The target was a bacterial putative pre-16S rRNA nuclease.

Target sequence: MKGRVLAVDYGSRRIGLALSDPTGTATEPLPTVERRGDDQAAREVAEVARQRGARTVVVGLPLRLDGTEGPQAQAARRFALRLEQYAGVPVRLWDERLTSVQAERLLVDGGIRRARRRLLRDQLSAALLLRSFLEAQPDP

Starting nanobody, numbered sequentially along the chain: EVQLVESGGGLVQAGGSLRLFCAASGFTVRGEFMAWLRQAPGKRREWVALIIGVRTTHYADSVKDRFTISRDNAKNTVSLQMNSLKPEDTAIYFCARIGYNGFDLWGQGTQVTVSS

Structure prediction before any mutation:
Amino acid sequence: MKGRVLAVDYGSRRIGLALSDPTGTATEPLPTVERRGDDQAAREVAEVARQRGARTVVVGLPLRLDGTEGPQAQAARRFALRLEQYAGVPVRLWDERLTSVQAERLLVDGGIRRARRRLLRDQLSAALLLRSFLEAQPDP
Amino acid sequence: EVQLVESGGGLVQAGGSLRLFCAASGFTVRGEFMAWLRQAPGKRREWVALIIGVRTTHYADSVKDRFTISRDNAKNTVSLQMNSLKPEDTAIYFCARIGYNGFDLWGQGTQVTVSS
Repeated sequence: MKGRVLAVDYGSRRIGLALSDPTGTATEPLPTVERRGDDQAAREVAEVARQRGARTVVVGLPLRLDGTEGPQAQAARRFALRLEQYAGVPVRLWDERLTSVQAERLLVDGGIRRARRRLLRDQLSAALLLRSFLEAQPDP
Repeated sequence: EVQLVESGGGLVQAGGSLRLFCAASGFTVRGEFMAWLRQAPGKRREWVALIIGVRTTHYADSVKDRFTISRDNAKNTVSLQMNSLKPEDTAIYFCARIGYNGFDLWGQGTQVTVSS
């Protein structure tokens, strides 16, 4: 993948973000965006993409286990369409079944308090989404 | 071939320090999500430290402020600095990579024994 990729883990209250380096070999979680509405959140995420020099944005599509779209996946898809209006770079959807559940399972074993666990889960979910996307891409 | 090899374990007195190393081969640790986990006798394996980006780290509450995970990209290693060790830190310590579906690569482990 050529250039930085910004991963977006859409949520009803908070949007998780992670950013790759230009070569696509390293990732870093970014601060979450508070969602007060999809238009406000899309504008803020697009600004993050611009400020951080992202060449591609990927939005997670939280499909059901059988591969179908539920309400969360439909909401993520609608958000991706809104984001595309502001981003100025390609916006892609990426299949991320179970990412939040897997992140939560990893964190429970460490005995982390519930409030701190929620923040770390959001960071981990966005970072796992980004790595999954990057690993599936051909080398530049 | 892809593998992780831990080293640096041993016997140490309570209150002492020890540094564990995890050498990776077949892939680069840069940008990988890496963890240290431990398993005490009769207990299930638990993670103690995560590194999920260039500088984003997290710790289990039981080791917070005593343990530090770090990455050395030039040597392709991840390390765990363990300070103020307690007998309850006695365990086999494992280095692992966090993949899409959980921990997808494990080392063989290194024993840490903390005596009082």

All structures here were computed, and each outcome is a forecast of how binding would change, with nothing measured.

The first mutant carried R30Y in the binder's CDR1, where arginine had formed a salt bridge with target D21 and rested against A26. It outperformed the starting design in silico and became the incumbent. Tyrosine gave up the salt bridge but lay across target T25 and A26, while binder W47 picked up target L120. A broad ring probably suited these small residues better than a flexible, charged chain.

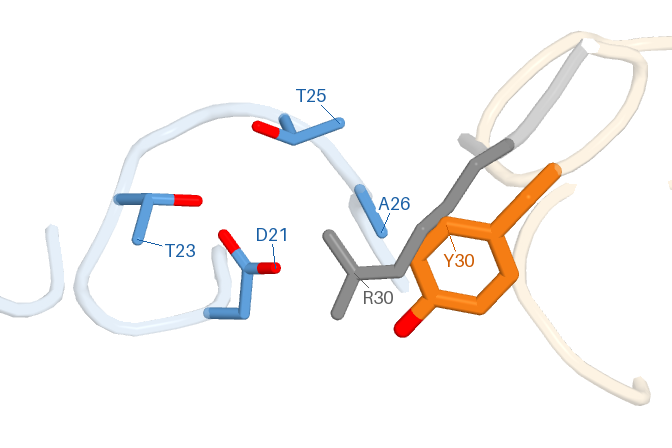
R30Y near target D21, T25 and A26, with the old side chain gray, the new one orange and target residues blue. Throughout, dashed lines are the polar contacts of just the one model drawn; the text counts only contacts that most of the models share.

T56D altered a CDR2 threonine that hydrogen-bonded to target E28 through both backbone and side chain and leaned on P29. The edit was predicted to be strongly deleterious. No reliable binding pose emerged. Losing threonine's fit was the likely cause, perhaps compounded by placing a carboxylate beside E28.

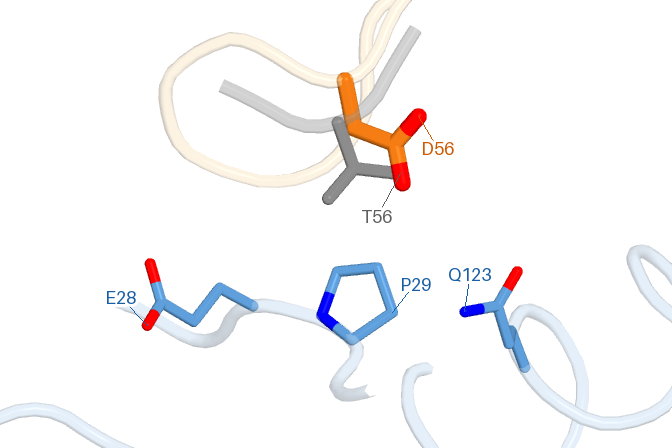
T56D with target E28, P29 and Q123.

T56N put an uncharged amide at the same site beside target E28 and P29. This mutant also underperformed badly in silico, and it too could not be placed with confidence. Charge alone therefore seemed an insufficient explanation: both replacements lacked threonine's compact pairing of a hydroxyl and a methyl group.

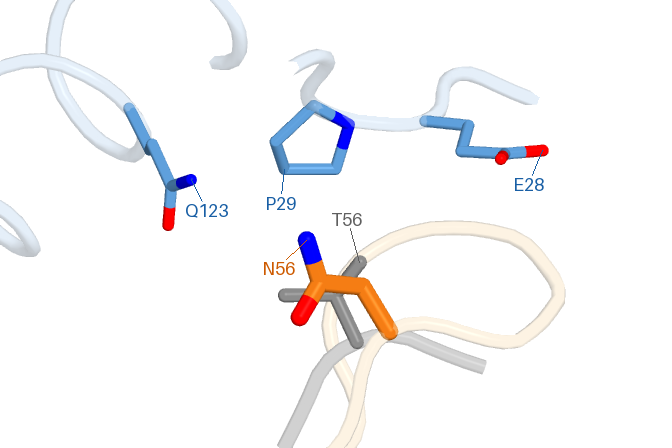
T56N with target E28, P29 and Q123.

In CDR3, Y100V replaced a tyrosine that touched target L98 and S132 and made a backbone hydrogen bond to Q102. A large benefit was predicted, and the mutant became the incumbent. Valine kept S132 and traded the other contacts for R131. A short, branched side chain may have settled against that helix more easily than the long ring.

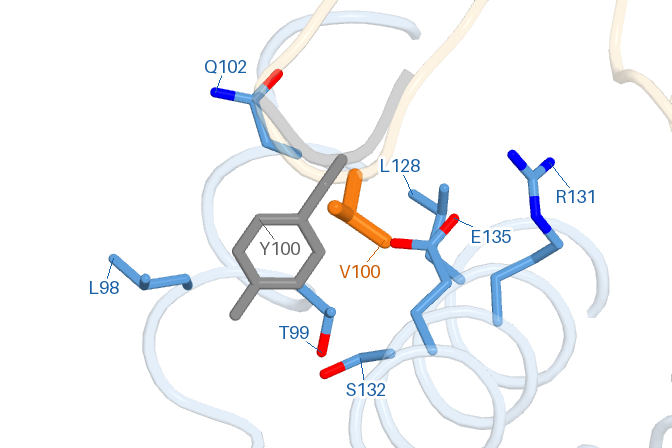
Y100V among target L98, Q102, R131 and S132.

I52W enlarged a CDR2 residue lying against target P29 and L124. In silico, it fell far below the incumbent. The model found no convincing complex, suggesting that the space between the target's strand and helix could hold isoleucine but not an indole.

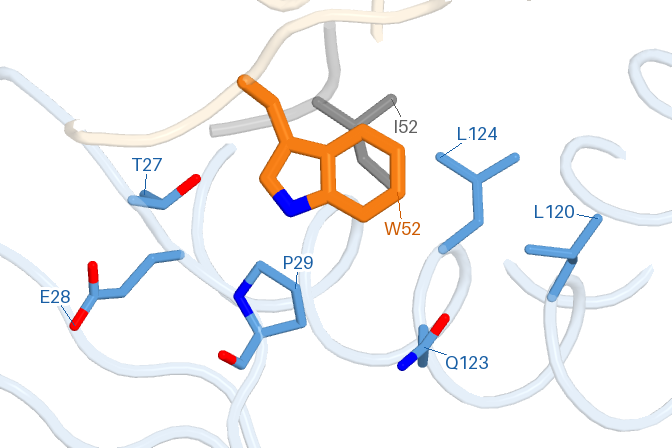
I52W near target P29, Q123 and L124.

I98R brought a charge to a CDR3 position that had been in nonpolar contact with target L106. The prediction was deleterious. Arginine kept L106 and added a hydrogen bond to target Q102, but binder V54 and H58 lost their bonds to target T27 and Q123, and binder W47 left L120. The new bond apparently did not repay the disturbance elsewhere.

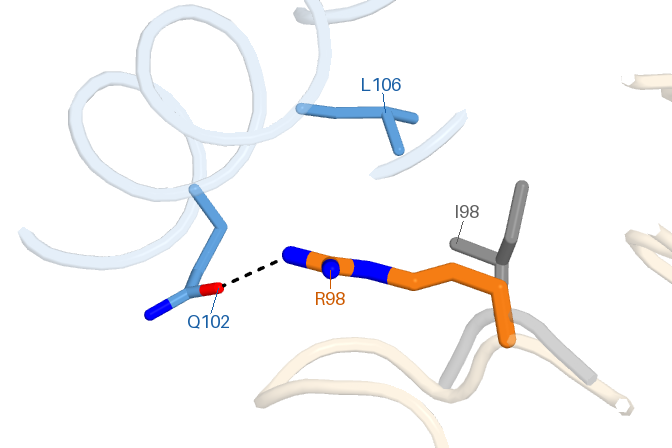
I98R with target Q102 and L106.

G53F added a ring to a CDR2 glycine that only grazed target T27, E28 and P29. The mutant underperformed by a wide margin in silico and had no dependable pose. Glycine's sparse contacts probably reflected a close backbone approach with little room to fill.

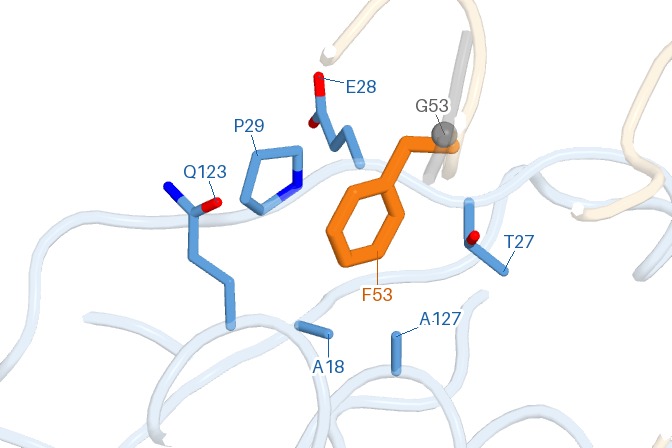
G53F beside target T27, E28 and P29.

T56W returned to the threonine that bonded to target E28 and touched P29. It was predicted to be deleterious. Tryptophan preserved the backbone bond and the P29 contact but lost the side-chain bond to E28. Although new hydrogen bonds appeared elsewhere, binder W47, I52 and V54 each lost a contact, so the bulky ring may have shifted the whole fit.

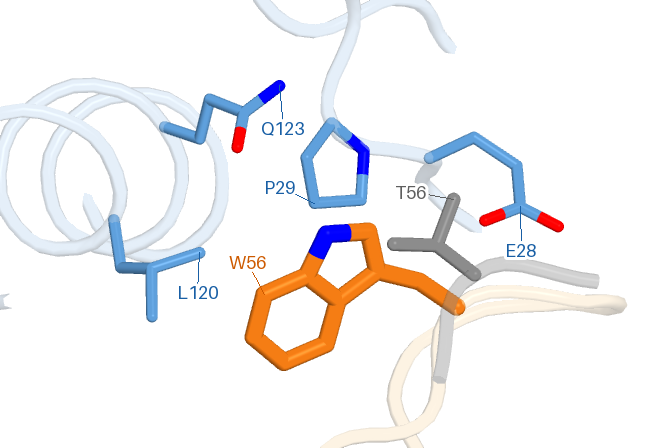
T56W with target E28, P29, L120 and Q123.

G53N offered a smaller, polar side chain where glycine skimmed target T27 through P29. Here the predicted effect was severely deleterious, again without a credible pose. Since two such different residues fared alike, the position probably needed glycine's small size or its backbone freedom.

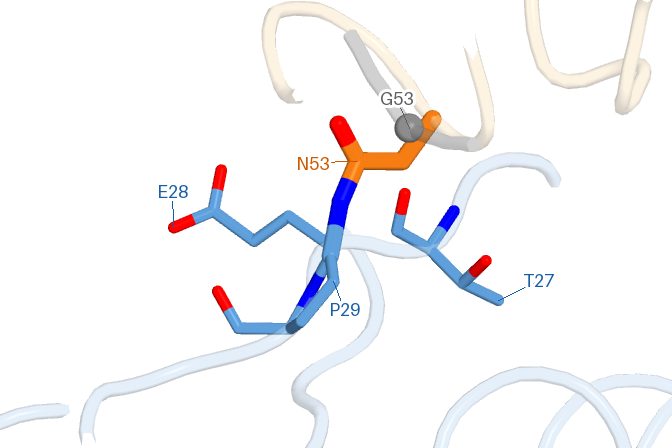
G53N beside target T27, E28 and P29.

F33W expanded the CDR1 ring that sat on target A127, L128 and R131. The mutant greatly underperformed the incumbent in silico. Tryptophan retained all of these, reached L124 and hydrogen-bonded to T27, yet binder W47 and V54 lost their bonds to the backbone of target L106 and T27. The larger ring may have won local contacts by displacing the binder.

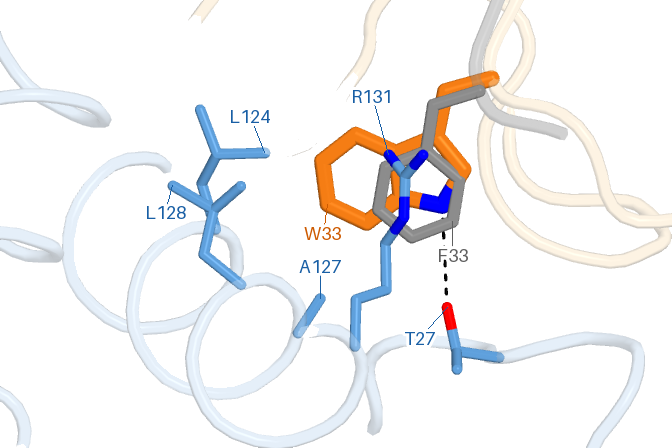
F33W among target T27, L124, A127, L128 and R131.

Y30L exchanged the CDR1 tyrosine, then resting on target A26, for an aliphatic residue. This was predicted to be deleterious. Leucine made no lasting contact with the target, which suggested that the ring's reach and flat face mattered more than hydrophobicity alone.

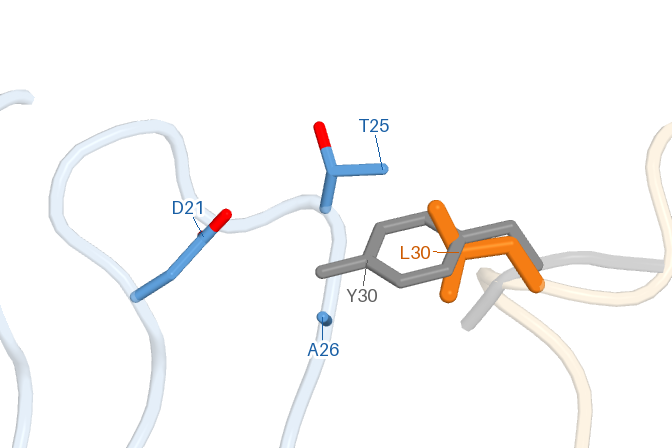
Y30L near target D21, T25 and A26.

R55K kept the positive charge of a CDR2 residue that bonded to target E28 through its backbone. The lysine mutant outperformed the incumbent in silico and took its place. The backbone bond persisted, and binder D61, in the framework, gained a contact with target R113 and a hydrogen bond to its backbone. That distant gain may have helped, but the local contacts did not explain the result.

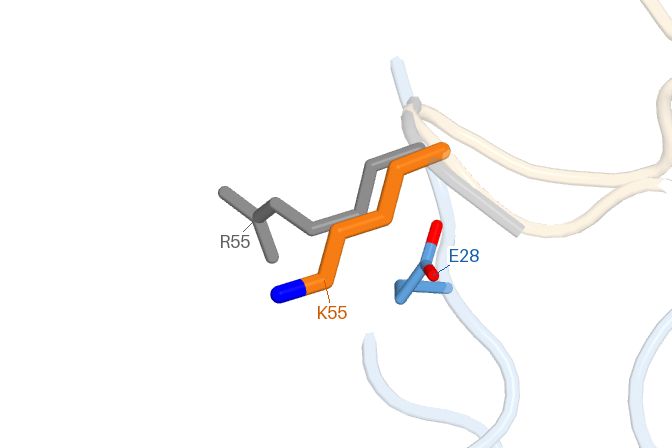
R55K with target E28.

G102S changed a binder CDR3 glycine whose backbone hydrogen-bonded to target Q102. The edit was predicted to be highly deleterious. Serine lost the bond and merely brushed the glutamine. Even this small side chain probably disfavored the loop shape that the bond required.

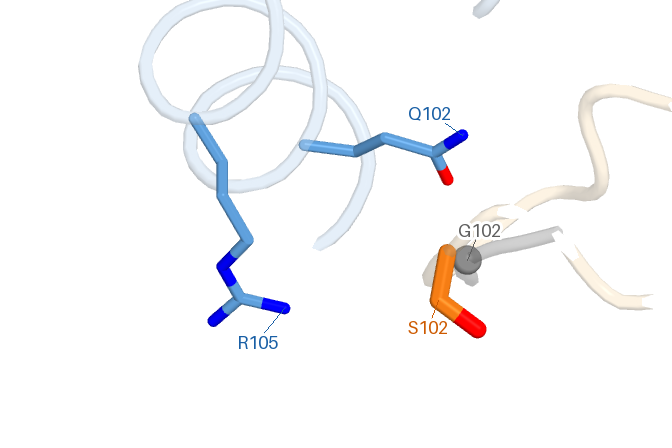
G102S near target Q102 and R105.

Y30L was then tried on the incumbent carrying K55, in which the tyrosine covered target T25 and A26. This time it underperformed heavily in silico. Leucine again failed to hold a contact, and binder V100 also came away from target R131. The repeat supported the inference that the ring helped seat the binder.

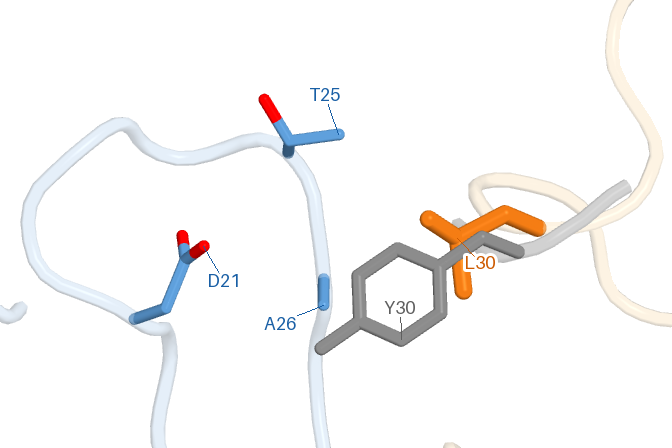
Y30L in the K55 background, near target D21, T25 and A26.

F103Y added a hydroxyl to the CDR3 phenylalanine that pressed against target L106. The mutant underperformed in silico. The ring stayed on L106, and binder W47 and D61 gained backbone bonds to target D109 and G111, but binder V54 and G99 lost theirs to target T27 and Q102. Accommodating a polar group at this nonpolar contact may have nudged the binder off those anchors.

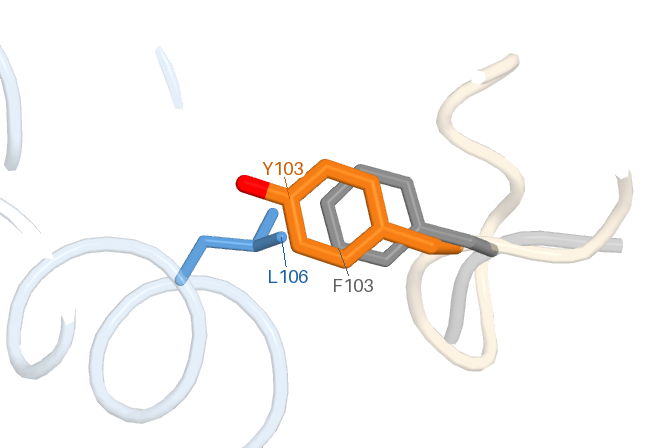
F103Y with target L106.

T56H placed an imidazole where threonine engaged target E28 and P29. It was predicted to be markedly deleterious. Histidine kept the backbone bond and the P29 contact and reached target Q123, but the side-chain bond to E28 vanished, as did binder V54's bond to target T27. No replacement had been seen to reproduce threonine's hold on E28, a plausible reason why all underperformed.

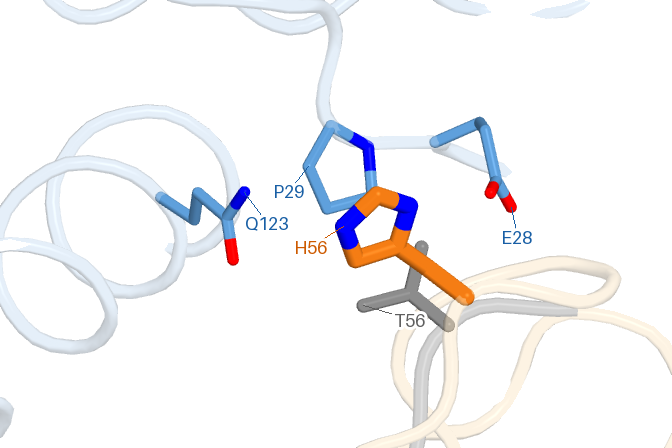
T56H with target E28, P29 and Q123.

G99T put a branched side chain on another CDR3 glycine that bonded to target Q102 through its backbone. In silico, the incumbent far outperformed it. Threonine lost the bond and scarcely reached target L128, while binder W47, D61 and V100 each shed a contact. As with binder G102, the loop probably depended on a conformation that glycine adopts readily.

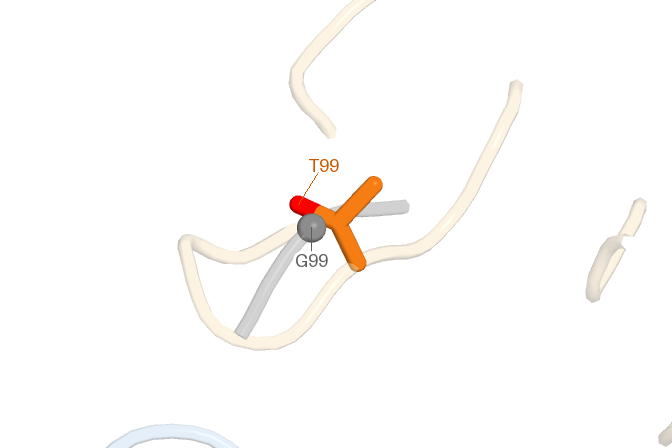
G99T, with no target residue close enough to be drawn.

The best design overall was R30Y/R55K/Y100V, which far outperformed the starting nanobody in silico and had a confidently predicted interface.

Final sequence: EVQLVESGGGLVQAGGSLRLFCAASGFTVYGEFMAWLRQAPGKRREWVALIIGVKTTHYADSVKDRFTISRDNAKNTVSLQMNSLKPEDTAIYFCARIGVNGFDLWGQGTQVTVSS

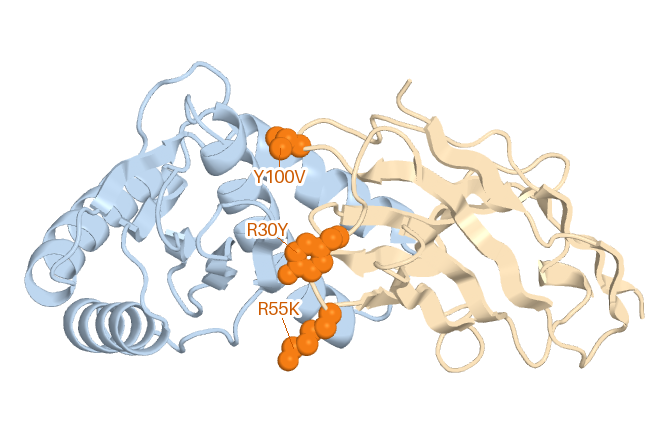
The final complex, with the target pale blue, the binder pale orange and the side chains that differ from the start as orange spheres.

The predictions favored a binder that held the target's T27 to P29 strand through the backbone of CDR2 residues 54 to 56, with glycine at 53, lysine over arginine at 55 and threonine at 56 to bond with target E28. On the target's helices they favored nonpolar side chains of fitting size: binder F33 on A127, L128 and R131, binder I52 on Q123 and L124, binder V100 on R131 and S132, and binder I98 and F103 by L106. Tyrosine was preferred at binder position 30, over target T25 and A26, and glycines at 99 and 102 let the CDR3 backbone bond to target Q102.

Binder W47, on target L106, D109, G110, I112 and L120, binder H58, bonded to target Q123, and binder D61, paired with target R113 and R116, also carried the modelled interface, though none was varied. The predictions disfavored side chains at the three tested glycines, tryptophan at 33 or 52, added polarity at 98 or 103, and every tested replacement of T56. Extra contacts were no guarantee of better predicted binding when existing backbone hydrogen bonds were lost along the way.